Side-chain variants of a minibinder against HydN

The target was the electron transport protein HydN from the Klebsiella/Raoultella group: MTRFIIASAEACIGCRTCEVACALEHSASAAMFQPRLKVQRLDSVSVPVVCHQCENAPCVAACPVAALSMGEDRVEADASRCIGCQSCAVACPFGAITVEIVAAHPPLIIKCDLCASREGGPACVAVCPTAALSVMTGERLATLLKRRQEAAASAPGI

The starting design was a minibinder of 69 residues: SRHRMKRLMKEAIREQGLKVIAKHPQLSVLKLLAIEIANDFIDDDDVSDDNLRRLFKSMMRTLRIAHNQ

Here is the predicted structure of the unmutated complex.
């Protein structure tokens, strides 16, 4: 099972600090400053939108040059193989991946990578002031489901 | 007052963002992104004082970490 960032709309206050931290973590030497998640605000509700690290990822299946591939616990990107065709961006059902073609610069694949090179884990999780963002793992999911099943079995009058 | 608190928060964030850019010129886009994001949140009249303080603490920490890298 892949690891991925899970977002709670109930806890999110819409401050977008996660976008700033994410962009700072992924700054290129060319001073490109692009966050790899986006806080969407719909009236009184806000929620971060980020790559789901899908296990049968549409972006991997759509890539004609294998610039996107399934890693051990996430979807991995190799920008050196990217041809800029946008097939992955079209295929993603969440709008969580973009490809930028910048003059005098190779194509950039803008997708959450769980901050794989960062010590201490995802920057967006670390800075969220309400813990609206966290990492979901197979172990954590199994524990959550077990707790919910036990609670449902013990609820009186249901 | 609430108006004075918002003004002081915006000033502190702007000052810290400029320090990051001065030390790390390659982060010049930081001024437009971080300062504009914070100001939009702070200027929202529907945001509670508790959430203003949460944003302020989190953003100042984020910018200080960026300065020290």
């Amino acid at each position: 099972m892949t690891r991925f960032i899970i977002a709670s709309a109930e806890a999110c206050i819409g401050c977008r600090t996660c976008e700033v931290a994410c962009a700072l973590e992924h700054s290129a030497s060319a001073a490109m400053f692009q966050p790899r998640l986006k806080v969407q605000r719909l009236d009184s509700v806000s929620v971060p939108v980020v790559c789901h690290q899908c296990e049968n990822a549409p972006c991997v299946a759509a890539c004609p040059v294998a610039a996107l591939s399934m890693g051990e616990d996430r979807v991995e990107a190799d920008a050196s193989r990217c041809i800029g065709c946008q097939s992955c961006a079209v295929a993603c059902p969440f709008g969580a991946i973009t490809v930028e073609i910048v003059a005098a610069h190779p194509p950039l694949i803008i997708k959450c990578d769980l901050c794989a090179s960062r010590e201490g884990g995802p920057a967006c999780v670390a800075v969220c002031p309400t813990a609206a963002l966290s990492v979901m793992t197979g172990e954590r999911l199994a524990t959550l489901l077990k707790r919910r099943q036990e609670a449902a079995a013990s609820a009186p009058g249901i | 007052s609430r108006h004075r608190m918002k003004r002081l928060m915006k000033e502190a964030i702007r000052e810290q963002g400029l320090k990051v850019i001065a030390k790390h010129p390659q982060l010049s886009v930081l001024k437009l992104l971080a300062i504009e994001i914070a100001n939009d949140f702070i200027d929202d009249d529907d945001v509670s004082d508790d959430n203003l303080r949460r944003l302020f603490k989190s953003m100042m920490r984020t910018l200080r970490i960026a300065h020290n890298q």

The site centred on a target helix bearing Thr17, Val20, Ala21 and Leu24. Around it lay the loop from Ile13 to Arg16, the ring of Phe33, the strand residue Arg41, and a patch formed by Val127 and Pro129. The binder covered this largely nonpolar surface with its second and third helices. All structures and outcomes described here were predicted by computation, and none was measured in an experiment. Each candidate was made from, and compared with, the best design up to that point, called the working design.

The first candidate carried I37N, in the binder's second helix, where Ile37 lay against target Arg16 and Val20. It was predicted to bind worse, and no reliable bound arrangement emerged. Asparagine probably made a poor partner for the valine and the hydrocarbon stem of the arginine, since burying an amide costs it its hydrogen bonds to water.

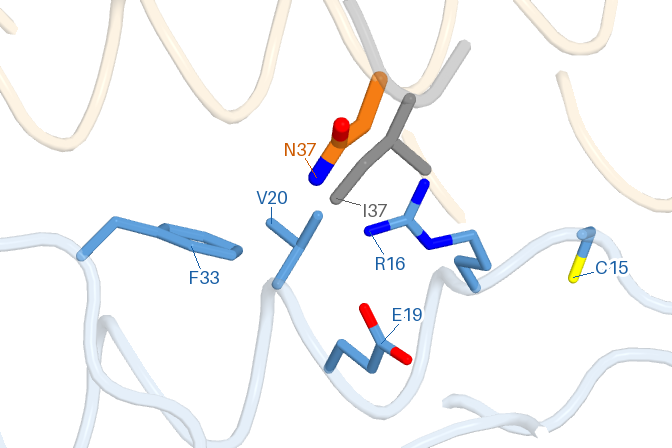
I37N is shown with the old side chain in gray, the new one in orange and target residues, including Arg16 and Val20, in blue. Only one of the repeated predictions is pictured each time, with dashes for its possible hydrogen bonds; the text counts only contacts that most of the models share.

The next candidate combined N51D and T62I in the third helix. Binder Asn51 had touched target Ile13, and binder Thr62 had rested on target Ala21. The predicted effect was negative, and the placement of the binder was uncertain. A charge beside isoleucine or extra bulk against the target helix might have been responsible, but the two could not be separated.

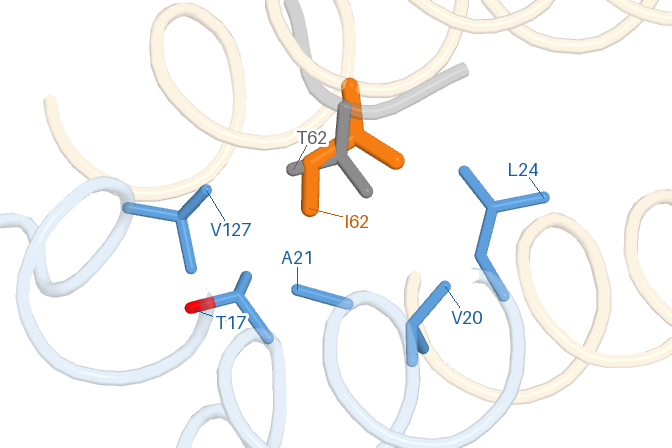
T62I is shown with target Thr17, Val20, Ala21, Leu24 and Val127.

Q26Y altered a binder loop in which Gln26 had no lasting contact with the target. Predicted binding was essentially unchanged, so the starting sequence remained the working design. The tyrosine only grazed target Ser29, Ala30 and Ala31, and presumably buried too little of its ring to matter.

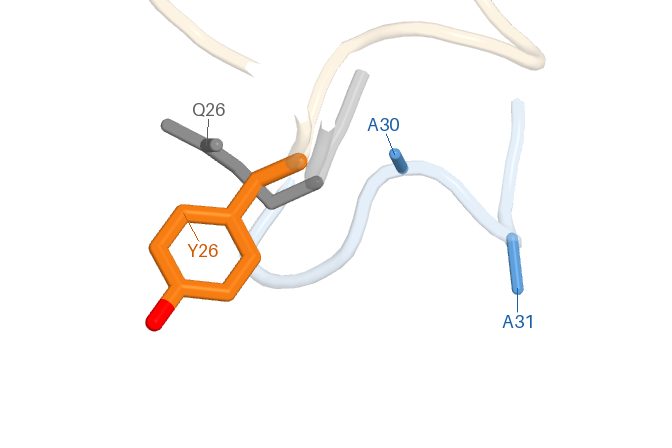
Q26Y appears with target Ala30 and Ala31.

I37Q and M59N together replaced binder Ile37, which met target Arg16 and Val20, and binder Met59, which reached from the third helix to target Thr17 and Val20. This candidate was expected to be a much weaker binder. Its contacts could not be assigned with confidence, but putting amides in place of hydrophobic side chains around target Val20 plausibly undermined the middle of the interface.

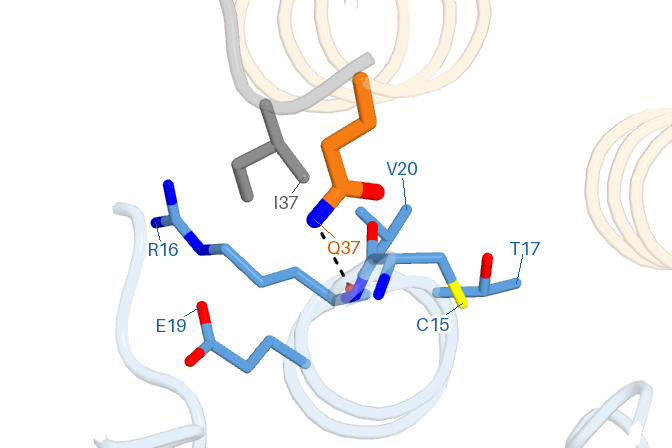
I37Q is drawn with target residues including Arg16, Thr17 and Val20.

Another candidate paired D44W with T62F. Binder Asp44, in the loop between the interface helices, had formed a salt bridge with target Arg41, while binder Thr62 had contacted target Ala21. The pair was predicted to impair binding and gave no dependable model of the complex. Tryptophan could not preserve the charge pairing, and phenylalanine may have been too large for its position; either could have contributed.

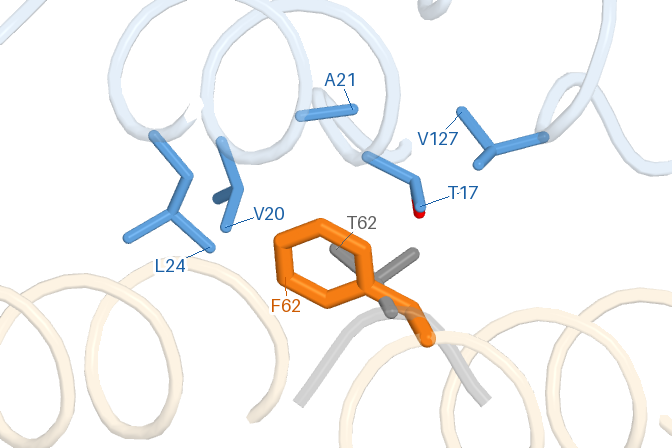
T62F is shown among target residues including Val20, Ala21 and Leu24.

M59V changed only the binder methionine that lay across target Thr17 and Val20. The candidate was predicted to bind worse, with its position on the target unresolved. Because valine is also nonpolar, hydrophobicity alone seemed insufficient here, and the reach or flexibility of methionine probably mattered.

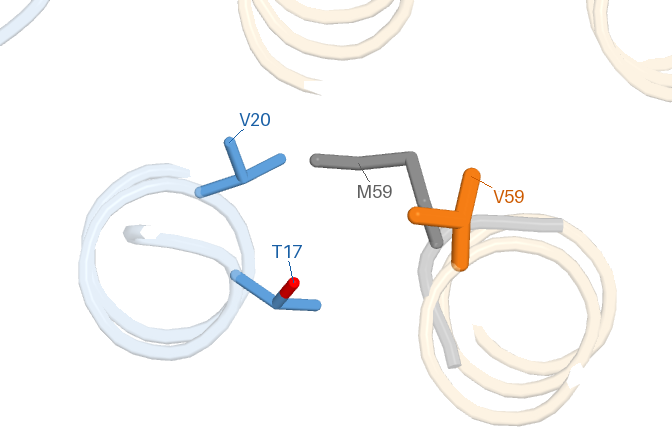
M59V appears with target Thr17 and Val20.

L33V shortened binder Leu33, a second-helix residue that leaned on target Phe33. This mutation was predicted to improve binding and entered the working design. Valine kept the contact with the ring, while binder Gln26 now touched target Ala30 and binder Val29 touched target Ala30 and Ala31. Removing leucine's forked end may have let this part of the binder settle closer to the target loop.

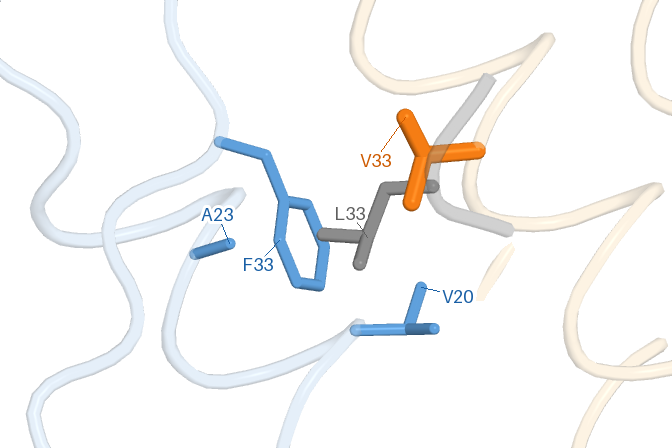
L33V is drawn with target Val20, Ala23 and Phe33.

On that background, M59I replaced binder Met59, the partner of target Thr17 and Val20. The predicted effect was strongly negative, and no trustworthy bound structure resulted. Isoleucine is about as large as methionine but, like valine, branches next to the backbone. Taken together, the two substitutions suggested that the position needed a long, unbranched chain.

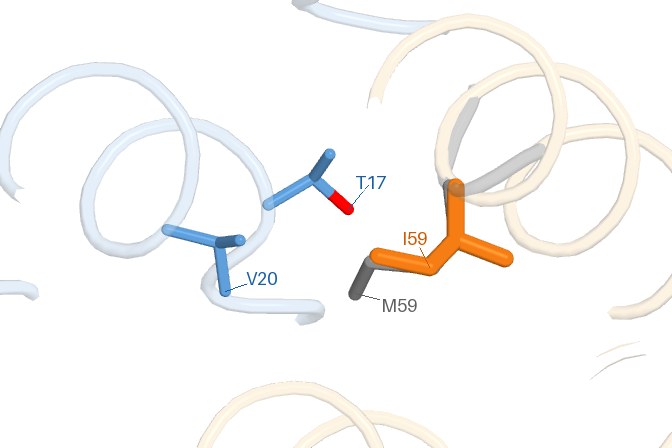
M59I is shown beside target Thr17 and Val20.

F41V removed the aromatic ring of binder Phe41, which extended from the second helix over target Ile13, Gly14 and Cys15. The candidate was predicted to bind far worse and could not be placed reliably. Glycine leaves the backbone of a loop accessible to a flat ring, and valine was probably too small to cover that surface.

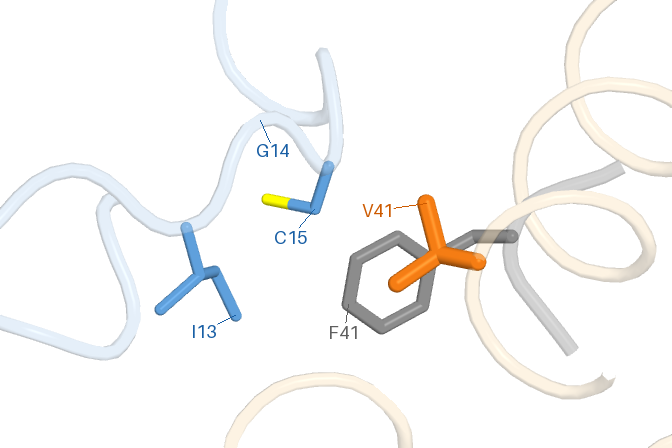
F41V appears with target Ile13, Gly14 and Cys15.

R54S and S58M were made together in the third helix. In the working design, binder Arg54 touched target Pro129, and binder Ser58 sat against target Thr17 and Pro129 while hydrogen bonding to the backbone of target Val127. A much weaker binder was expected, and the new contacts remained uncertain. Methionine lacks serine's hydroxyl and may have overfilled a tight space, although shortening residue 54 could also have cost packing.

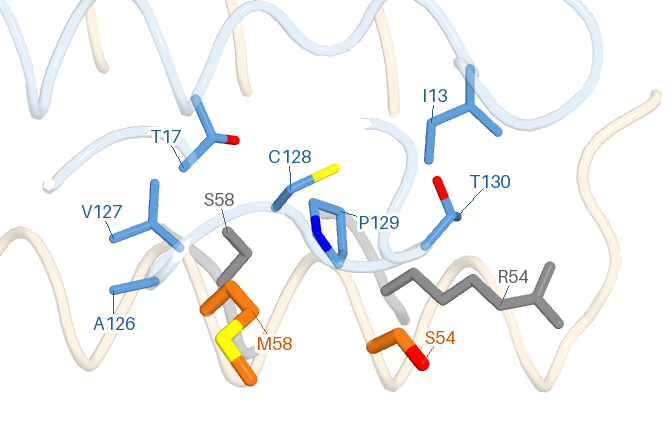
S58M and R54S are shown with target residues including Thr17, Val127 and Pro129.

L55M and R61V also lay in the third helix, where binder Leu55 touched target Cys15 and binder Arg61 donated a hydrogen bond to the backbone of target Ala126. The predicted effect was positive, and both mutations were carried forward. Met55 stayed on the cysteine, whereas Val61 had no persistent partner. Contacts of binder Leu30, Arg54 and Ser58 with target Ser27, Pro129 and Thr17, respectively, disappeared. These changes did not explain the gain, and neither mutation could be credited alone.

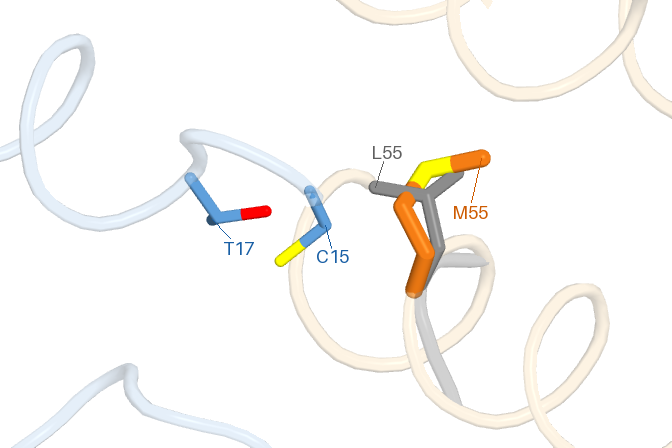
L55M is drawn with target Cys15 and Thr17.

V33K put a lysine in place of binder Val33, next to target Phe33. This candidate was expected to be a stronger binder and became the working design. Lysine still lay against the ring; binder Arg54 regained target Pro129, and binder Ser58 both touched and hydrogen bonded to target Thr17. The slender hydrocarbon chain of lysine may have fitted along the aromatic surface while leaving its charged tip in water.

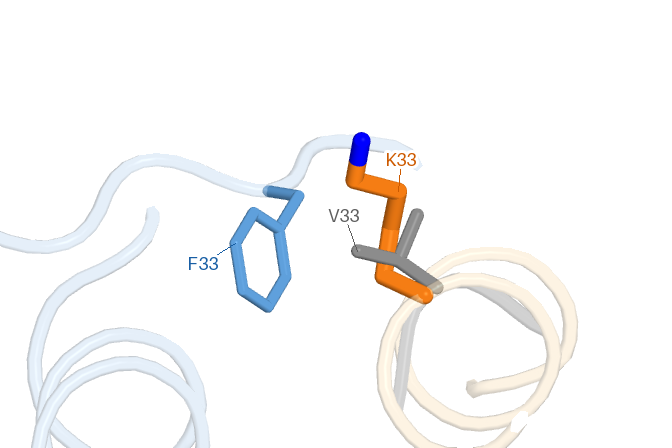
V33K in the binder is shown beside Phe33 of the target.

L30I moved the branch point of binder Leu30, a second-helix residue nestled among target Ala23, Leu24 and Phe33. The mutation was predicted to impair binding. Isoleucine retained target Leu24 and Phe33 but not Ala23. The hydrogen bond from binder Ser58 to target Thr17 was lost, as were the contacts of binder Thr62 with target Val20 and binder Gln69 with target Leu24. A small change of shape had apparently disturbed the seating of the neighbouring helix.

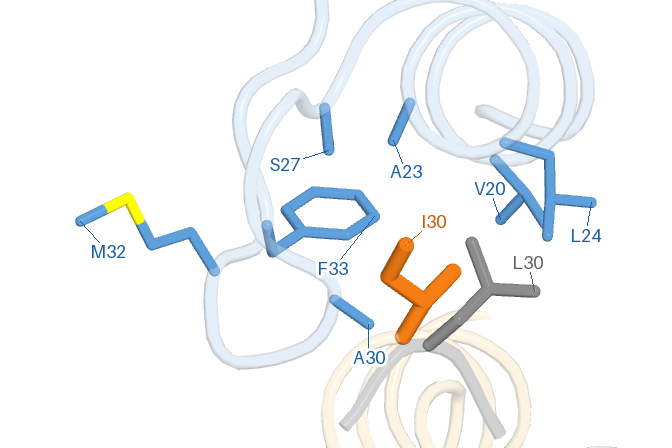
L30I appears among target residues including Ala23, Leu24 and Phe33.

D44T and A66L changed opposite ends of the interface, where binder Asp44 paired with target Arg41 and binder Ala66, in the third helix, touched target Leu24. The candidate was predicted to bind far worse. Thr44 only brushed the arginine, which formed a salt bridge with binder Asp46 instead. Leu66 still met target Leu24, but binder Gln69 lost that contact and binder Ser58 parted from target Thr17. The substitute salt bridge may have been inadequate, or leucine may have wedged the helix outward.

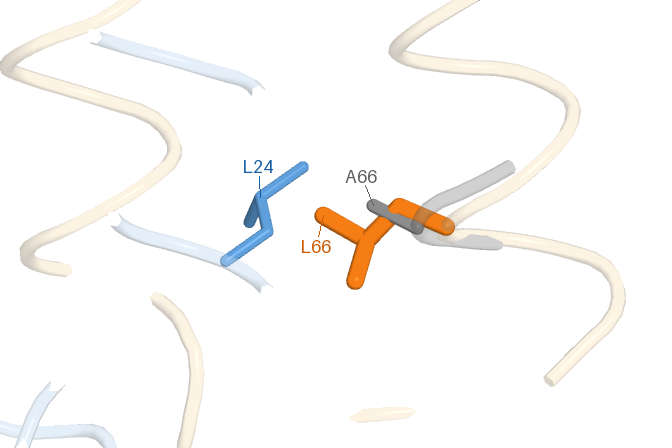
A66L is drawn with target Leu24.

K33L exchanged binder Lys33, which rested on target Phe33, for the leucine of the starting design. The predicted effect was large and negative. Leucine also touched the ring, but binder Gln26, Val29 and Arg54 lost their respective contacts with target Ala30, Ala31 and Pro129. This agreed with the idea that leucine's forked end held the binder away from the target loop, as shorter valine and slimmer lysine apparently did not.

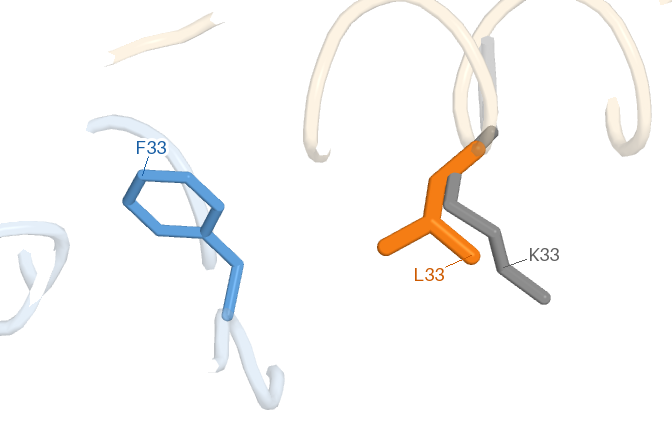
K33L in the binder is shown with Phe33 of the target.

I37Y was combined with M55K. At this stage binder Ile37 contacted target Arg16 and Phe33, and binder Met55 covered target Cys15. The result was expected to be a weaker binder. Tyr37 hydrogen bonded to target Arg16 and Glu19 and also touched target Val20 and Phe33, while Lys55 kept the cysteine contact and hydrogen bonded to the backbone of target Ile13. Binder Leu30 traded target Ala23 for Val20, and binder Arg54 left target Pro129. The new hydrogen bonds perhaps failed to repay the cost of removing polar groups from water.

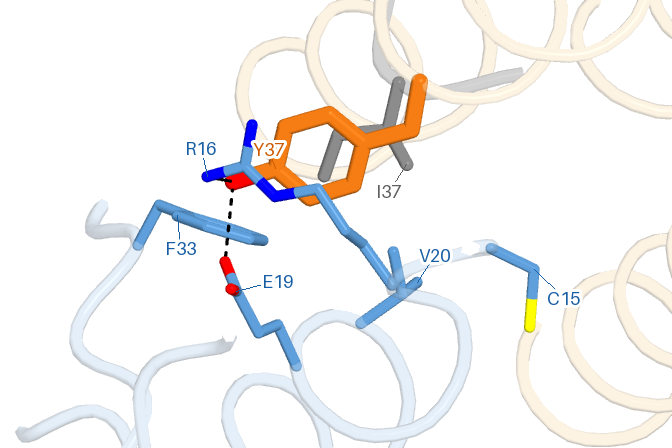
I37Y appears with target Cys15, Arg16, Glu19, Val20 and Phe33.

V29L and R54L introduced leucines at binder Val29, which touched target Ala31 from the second helix, and binder Arg54, which lay on target Pro129. The candidate was predicted to bind better, and both mutations were kept. Leu29 spread over target Ala31, Met32 and Phe33, and Leu54 maintained the proline contact. Binder Leu30 gained target Val20, while binder Gln26 lost target Ala30. Broader nonpolar coverage at the edges of the site was a likely cause, though the share of each mutation was unknown.

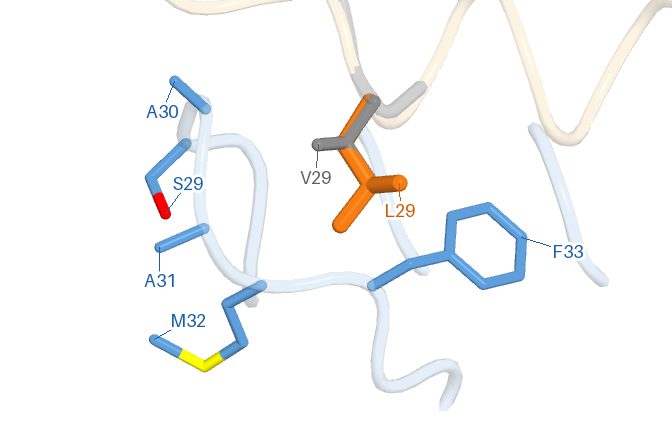
V29L is shown with the target loop from Ser29 to Phe33.

The best design overall differed from the start by V29L, L33K, R54L, L55M and R61V. It was predicted to bind far better than the starting design, through a confidently modelled interface, and had this sequence: SRHRMKRLMKEAIREQGLKVIAKHPQLSLLKLKAIEIANDFIDDDDVSDDNLRLMFKSMMVTLRIAHNQ

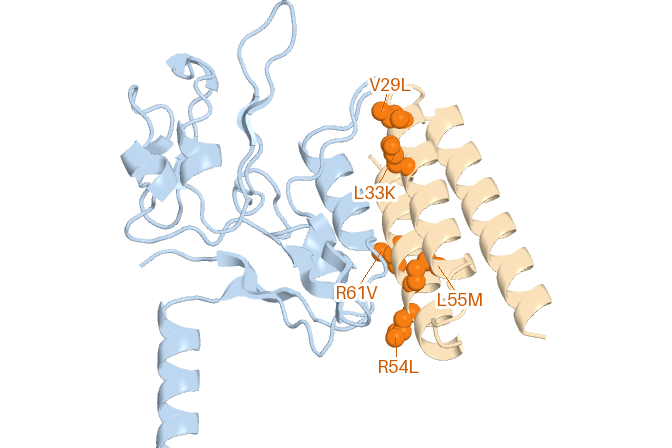
The whole final complex is shown with the target in pale blue, the binder in pale orange and the side chains that differ from the start as orange spheres.

For this surface of HydN, the predictions favored a nonpolar core of closely matched shapes: binder Phe41 over target Ile13 to Cys15, binder Met59 across target Thr17 and Val20, binder Ile37 against target Arg16, and binder Leu30 among target Val20, Ala23 and Leu24. Beside target Phe33, they preferred lysine at binder position 33, then valine, then leucine. On the less direct evidence of paired mutations, they also favored binder Leu29, Leu54 and Met55 around the core, a small hydrogen-bonding Ser58, compact Thr62 and Ala66, and an acidic residue 44 facing target Arg41.

The predictions argued against branching next to the backbone at binder positions 30 and 59, a small side chain at 41 and polar replacements at 37. More tentatively, they disfavored added bulk at 58, 62 and 66. Extra hydrogen bonds did not ensure better predicted binding, and the fit of each side chain appeared to matter more than hydrophobicity alone.